Client: Which surface of the target, a glutathione peroxidase from fabids, does this 68-residue minibinder cover?

Target sequence: MTTKDPKSVYDFVVKDAKGDDVDLSFYKGKVLLIVNVASQCGLTNSNYTELNQLYDKYKDQGLEILAFPCNQFGKQEPESNDKIVDFVCSRFKSEFPIFDKIEVNGDNSAPLYKFLKLGKWGIFGDDIQWNFSKFVVDKNGQVVGRYYPTTSPLSLERDIHQLLGIS

Starting binder: MSIEEIKEAIIELFRQAEEMAEEAGKEDEKEFAKEMVQAVKNTEDERELRRLLILARGMMRQMEEEQQ

Consultant: Its second and third helices lie across a patch made mostly of loops, including the target's C41, D127, W130 and T150. Every structure here, and every gain, loss or tie, is computed rather than measured. Mutations are always in the binder, and each round is compared with the baseline, the best design so far.

Client: F32 packs against target C41, G42, L43, W130 and T150, while E35 hydrogen-bonds to target Q76 and the G42 backbone. What does F32R+E35D do?

Consultant: It is predicted to impair binding severely, and no reliable pose emerges. Arginine probably suits that largely nonpolar patch poorly, and aspartate may fall short of glutamate's partners.

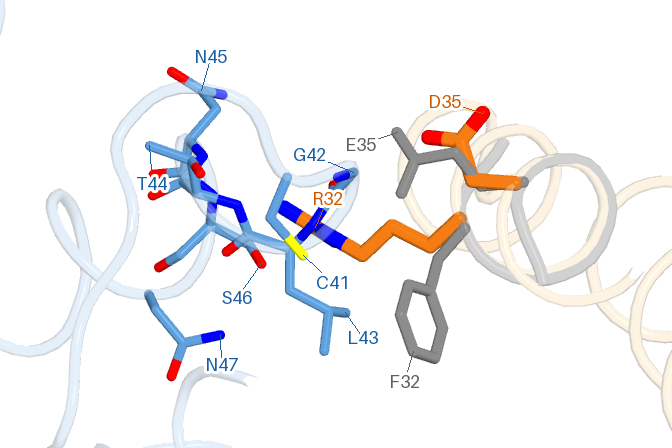
F32R+E35D overlaid on the earlier pose near target C41, G42 and L43, with old side chains gray, new ones orange and target residues blue. In every panel, a dashed line is a polar contact in that particular model; only those that persist from model to model count as bonds in the text.

Client: And M59N+R61W? M59 rests on target T150, and R61 grazes target Y148.

Consultant: That comes out behind in the prediction. N59 still meets T150, W61 finds no stable partner, and binder D28 stops packing against target S46. Methionine's longer nonpolar chain may be missed.

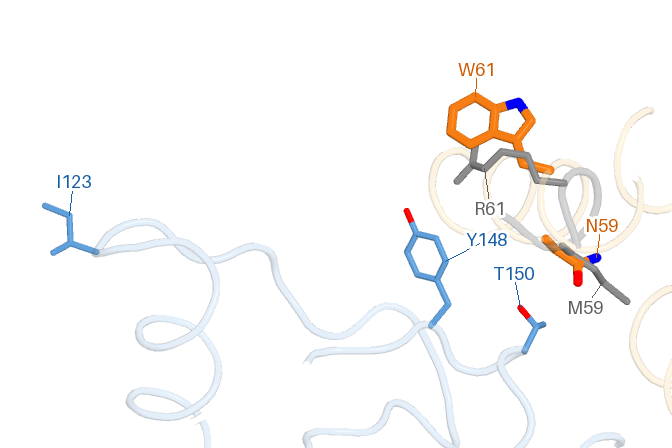
M59N+R61W beside target I123, Y148 and T150.

Client: F32L+L55T+Q62F changes F32 again, along with L55, against target W130 and P149, and Q62, hydrogen-bonded to target T150.

Consultant: The prediction puts it far behind, with no dependable placement. Smaller side chains probably loosen the packing around W130, and phenylalanine cannot replace glutamine's hydrogen bonds.

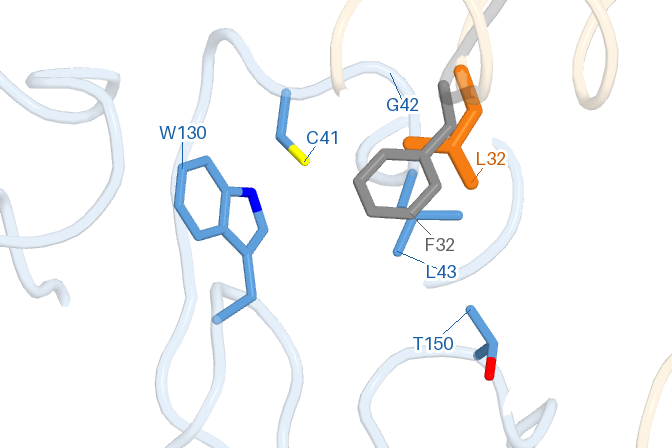
F32L overlaid on the earlier pose near target C41, L43 and W130.

Client: What about F32P+M36Q+R61K? Like F32, M36 lies against target W130, whereas R61 makes little contact.

Consultant: Predicted binding diminishes sharply, and the pose is uncertain. Proline is my suspect, since it removes the aromatic ring and tends to break helices.

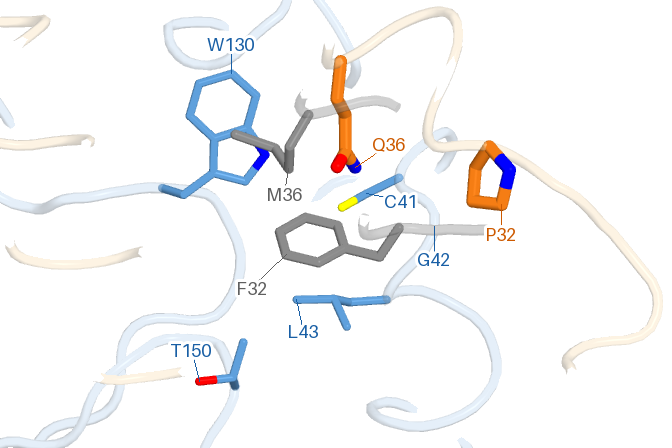
F32P+M36Q overlaid on the earlier pose near target L43, W130 and T150.

Client: E35S+I54L alters E35, with its two hydrogen bonds, and I54, which touches target Y148.

Consultant: It comes out far behind, without a trustworthy modelled pose. Serine is probably too short to bridge target G42 and Q76, though leucine's different branching could also matter.

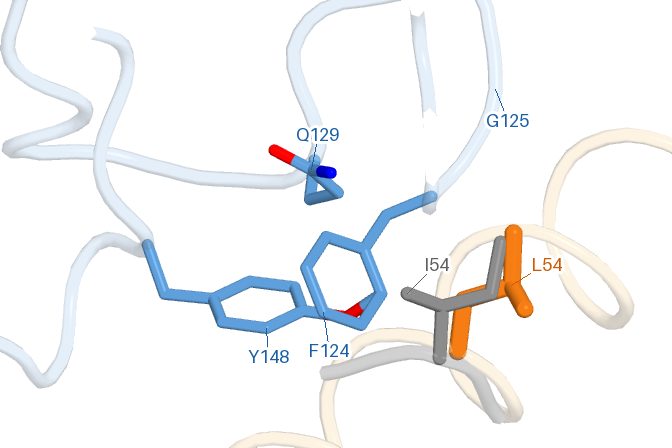
I54L among target F124, G125, Q129 and Y148.

Client: How does E35H+G58W+R61M fare? Besides E35, it replaces G58, which skims target Y148 and T150, and R61, which skims Y148.

Consultant: It is predicted to diminish binding greatly. No clear pose forms; histidine may not reproduce glutamate's bonds, and tryptophan may crowd the space glycine leaves.

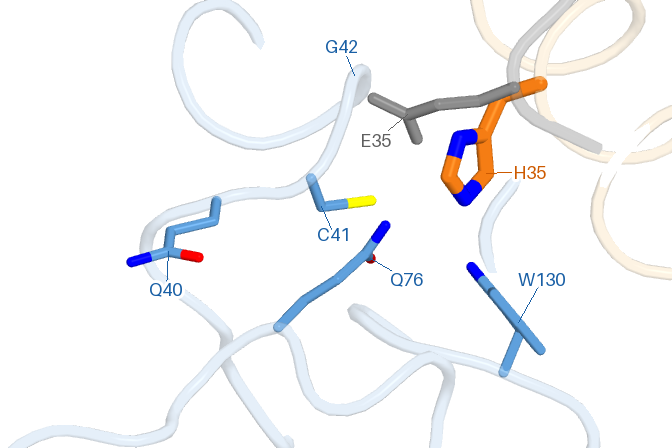
E35H near target G42, Q76 and W130.

Client: I54F+M59K+Q62Y changes I54, on target Y148, and both M59 and Q62, on target T150.

Consultant: This falls far behind in the prediction, with its placement unresolved. Two bulky rings and a new charge may fit poorly against that loop.

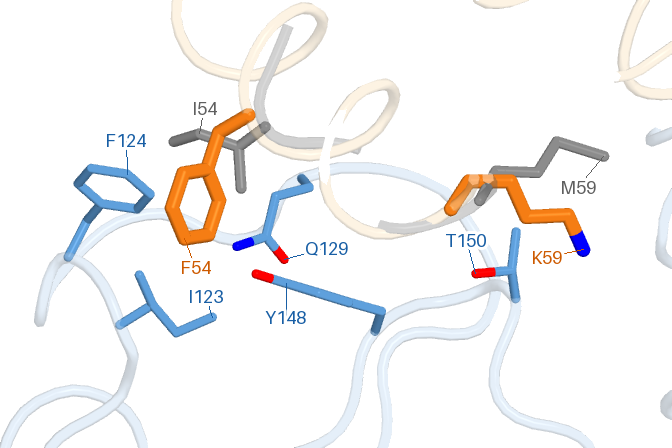
I54F+M59K overlaid on the earlier pose near target F124, Y148 and T150.

Client: And R51N+L52W+Q62Y? R51 forms a salt bridge with target D127 and a hydrogen bond to the I128 backbone. L52 touches target W130, and Q62 bonds to target T150.

Consultant: Modelled binding is badly impaired, leaving no credible pose. Neutral asparagine cannot keep the salt bridge, which may contribute alongside the added bulk.

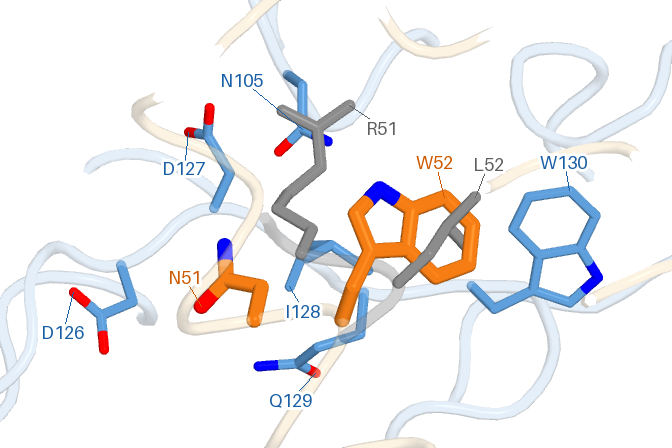
R51N+L52W near target D127, I128, Q129 and W130.

Client: E35V+A39T+G58Q replaces hydrogen-bonding E35, lightly engaged G58, and A39, which sits against target W130.

Consultant: It lands far behind in the prediction and cannot be placed reliably. Valine's side chain cannot hydrogen-bond, and two beta-branched residues may weaken the second helix.

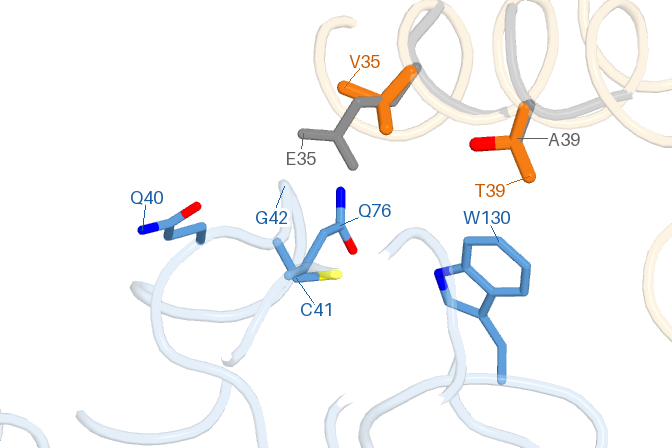
E35V+A39T overlaid on the earlier pose near target G42, Q76 and W130.

Client: What of A39F+Q62E? A39 touches target W130, and Q62 bonds to target T150.

Consultant: The pair is predicted to boost binding greatly and becomes the baseline. F39 reaches target G74 and Q76 as well as W130. E62 hydrogen-bonds to target T150 and T151 and lies against Y148. Binder I54 leaves Y148 and, with L55, gains target Q129. The ring probably fills space alanine leaves empty, while glutamate suits the two threonines, but their shares cannot be separated here.

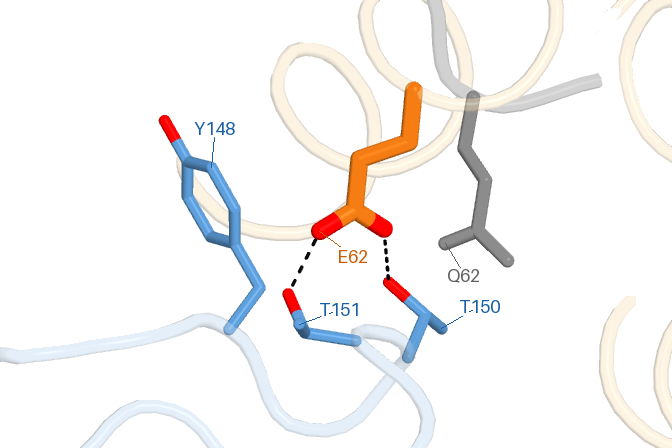
Q62E beside target Y148, T150 and T151.

Client: F39L+R47L swaps that new ring and R47, which forms a salt bridge with target D127.

Consultant: Predicted binding is strongly diminished. L39 keeps only target W130, and L47 has no lasting contact. Both the ring's reach and the charge pair may matter.

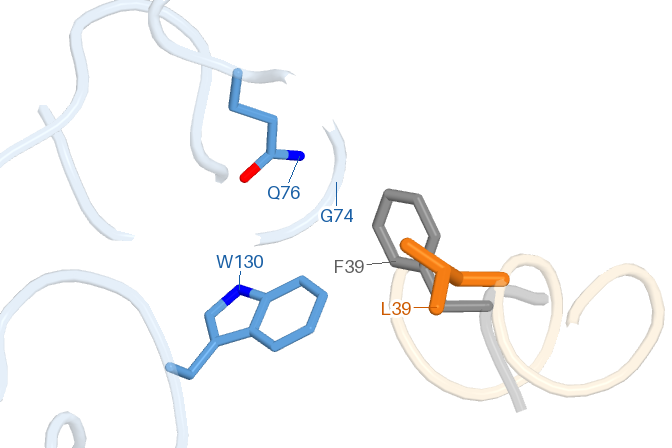
F39L near target G74, Q76 and W130.

Client: E35R+E62R reverses two charges, at E35, bonded to target G42 and Q76, and E62, bonded to target T150 and T151.

Consultant: It comes out far behind, with no convincing computed pose. Arginine's side chain donates hydrogen bonds where glutamate's accepts them, so it probably mismatches these partners.

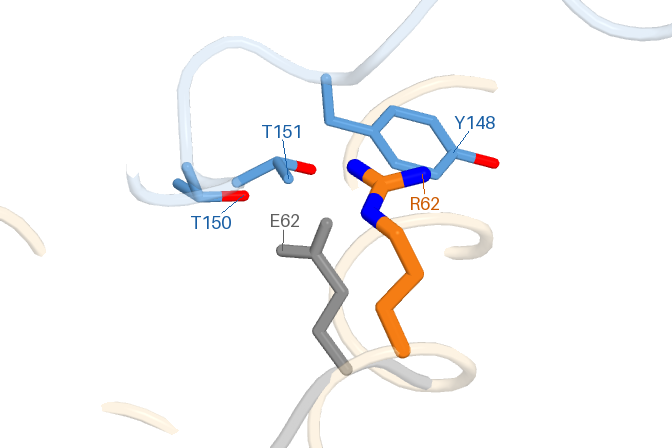
E62R overlaid on the earlier pose near target Y148, T150 and T151.

Client: And L52M+G58N+M59F? L52 meets target W130, G58 brushes target Y148, and M59 meets target T150.

Consultant: It is predicted to impair binding heavily. Yet M52 and F59 keep those partners, and N58 packs against Y148 and bonds to T150. Binder I54 loses target Q129, but the contacts hardly explain so large a drop.

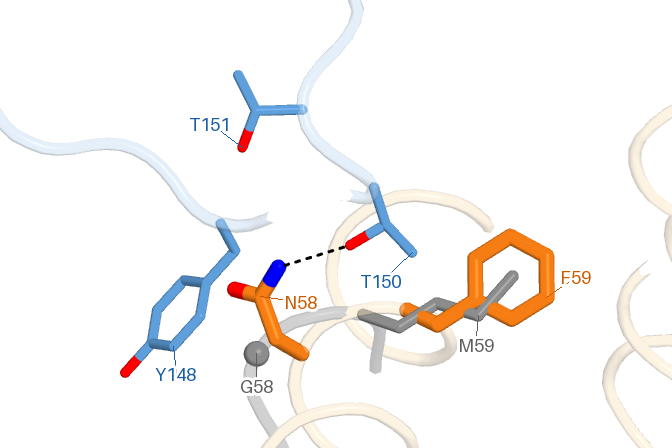
G58N+M59F beside target Y148, T150 and T151.

Client: D28Q+L52S+G58Q revisits two of those positions and adds D28, which leans on target S46.

Consultant: The prediction places it behind. Q28 gains hydrogen bonds to S46 and Q58 packs against target Y148, but S52 loses target W130. Uncovering that tryptophan may outweigh the additions.

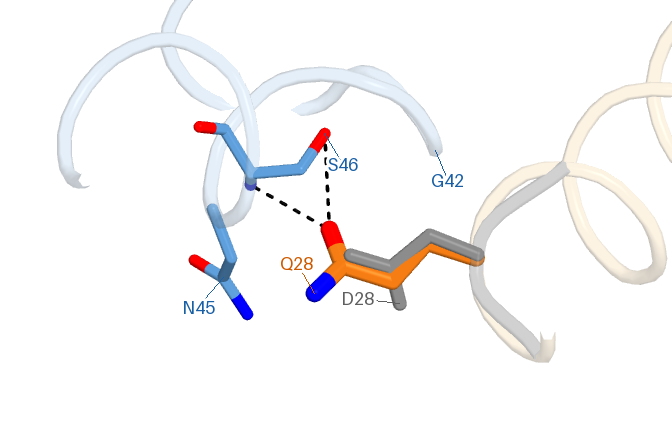
D28Q near target G42, N45 and S46.

Client: F32L+F39L+E48R replaces both rings on target W130, plus E48, which scarcely reaches it.

Consultant: Binding is predicted to diminish steeply, and no pose is dependable. Leucine is hydrophobic too, so aromatic size and shape may be what counts, although E48R clouds the comparison.

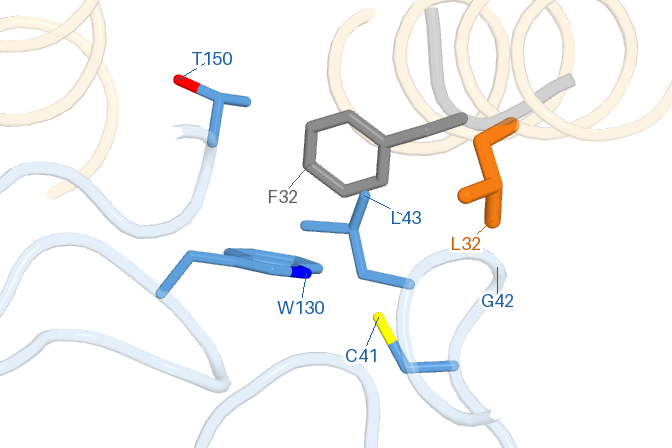
F32L overlaid on the earlier pose near target C41, L43 and W130.

Client: How about R51H+L52Y+L55I? R51 pairs with target D127, L52 touches target W130, and L55 spans target Q129, W130 and P149.

Consultant: That ends far behind in the prediction. Y52 keeps W130, but H51 loses D127, I55 loses P149, and binder E62 drops its bond to target T150. The third helix probably sits less snugly.

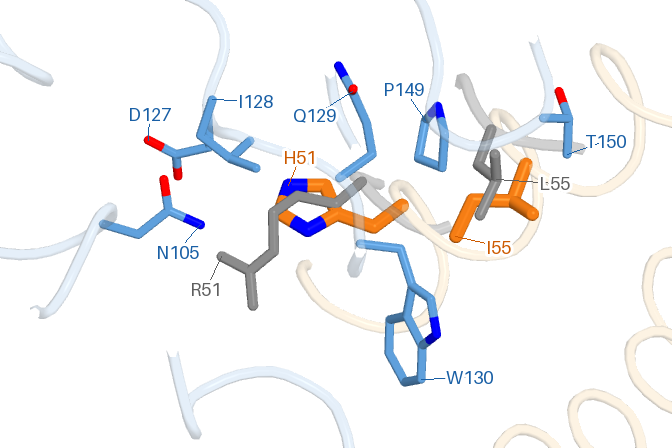
R51H+L55I near target D127, Q129, W130 and P149.

Client: In E29L+M36Q+L52E, the original E29 has no regular partner, while M36 and L52 both touch target W130.

Consultant: This is predicted to improve binding, and all three mutations join the baseline. L29 reaches target T150, Q36 adds a hydrogen bond to W130, and E52 still lies against that ring. The new contacts may outweigh two losses: E35's bond to target Q76 and F39's contact with target G74.

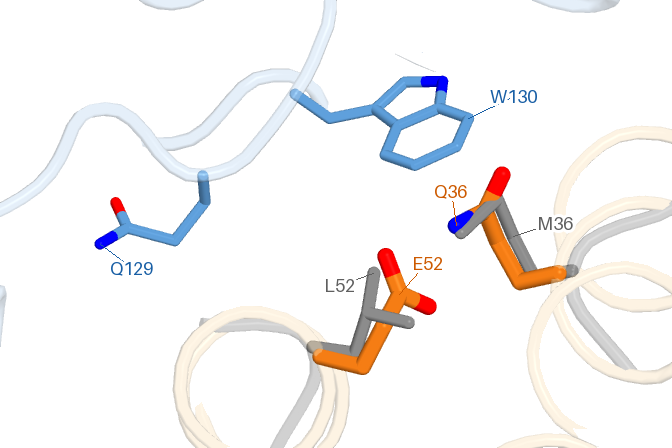
M36Q+L52E beside target Q129 and W130.

Client: And R15E+E22K+D28E? R15 and E22, in the first helix, make no consistent target contact; D28 hydrogen-bonds to target S46.

Consultant: It comes out behind in the prediction. E28 keeps S46 and adds target G42 and L43, while binder I54 loses target F124. The contacts leave the cause unclear; the charge reversals may disturb the binder itself.

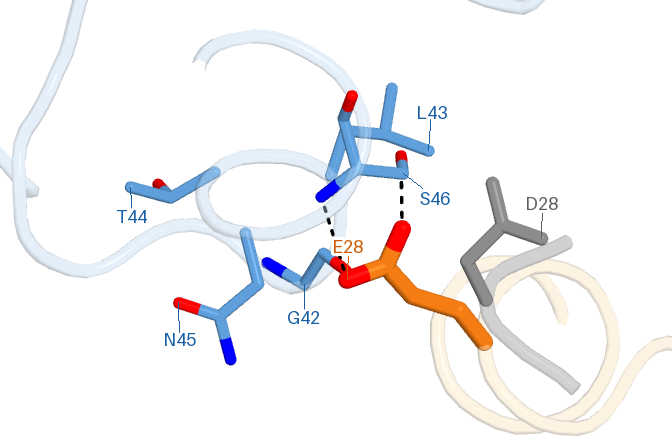
D28E near target G42, L43 and S46.

Client: D28E+E52L+G58A changes D28 on target S46, E52 on target W130, and G58, just within reach of target Y148.

Consultant: Predicted binding is essentially unchanged, so the baseline stays. E28 bonds to S46, L52 keeps W130, and A58 packs against Y148. The added packing may be offset by losing Q36's bond to W130 and both salt bridges to target D127.

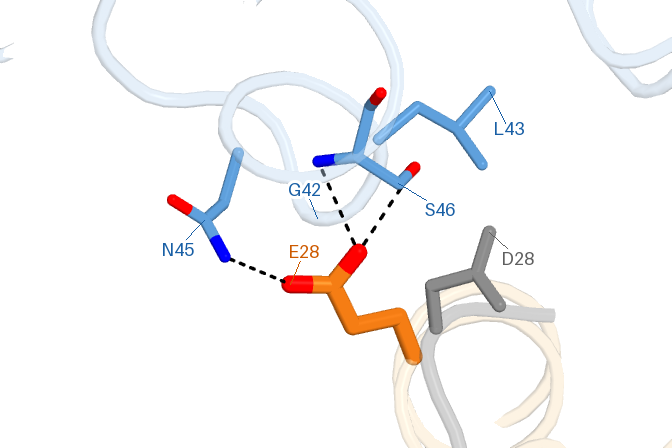
D28E near target G42, N45 and S46.

Client: Which design is best overall?

Consultant: The one carrying E29L+M36Q+A39F+L52E+Q62E, which comes out far ahead of the start in the prediction and has a confidently modelled interface.

Final binder: MSIEEIKEAIIELFRQAEEMAEEAGKEDLKEFAKEQVQFVKNTEDERELRRELILARGMMREMEEEQQ

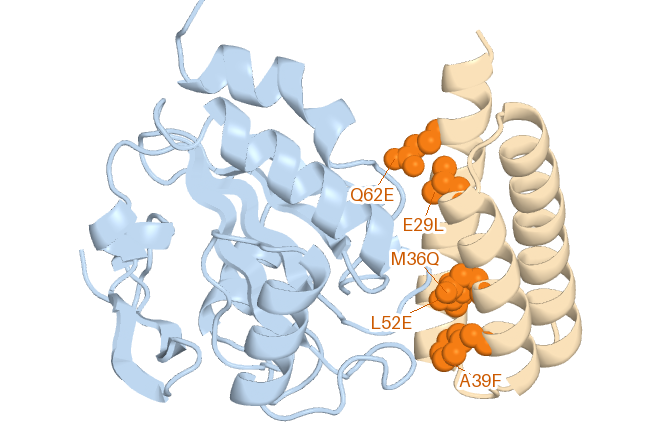
The final complex, with the target pale blue, the binder pale orange and side chains that differ from the start as orange spheres.

Client: So what does this target want from a binder?

Consultant: The predictions favor surrounding target W130 with binder phenylalanines at 32 and 39, leucine at 55, a hydrogen-bonding glutamine at 36, and a side chain at 52 long enough to reach it. They favor binder R47 and R51 opposite target D127, E35 at the target's G42 backbone, and E62 at target T150 and T151, with nonpolar L29 and M59 also covering T150.

They disfavor replacing binder F32 or E35, shrinking F39, removing those arginines, or putting anything much larger than alanine at 58. Extra contacts alone do not ensure a predicted gain. Because every round combines mutations, each of these preferences remains an inference.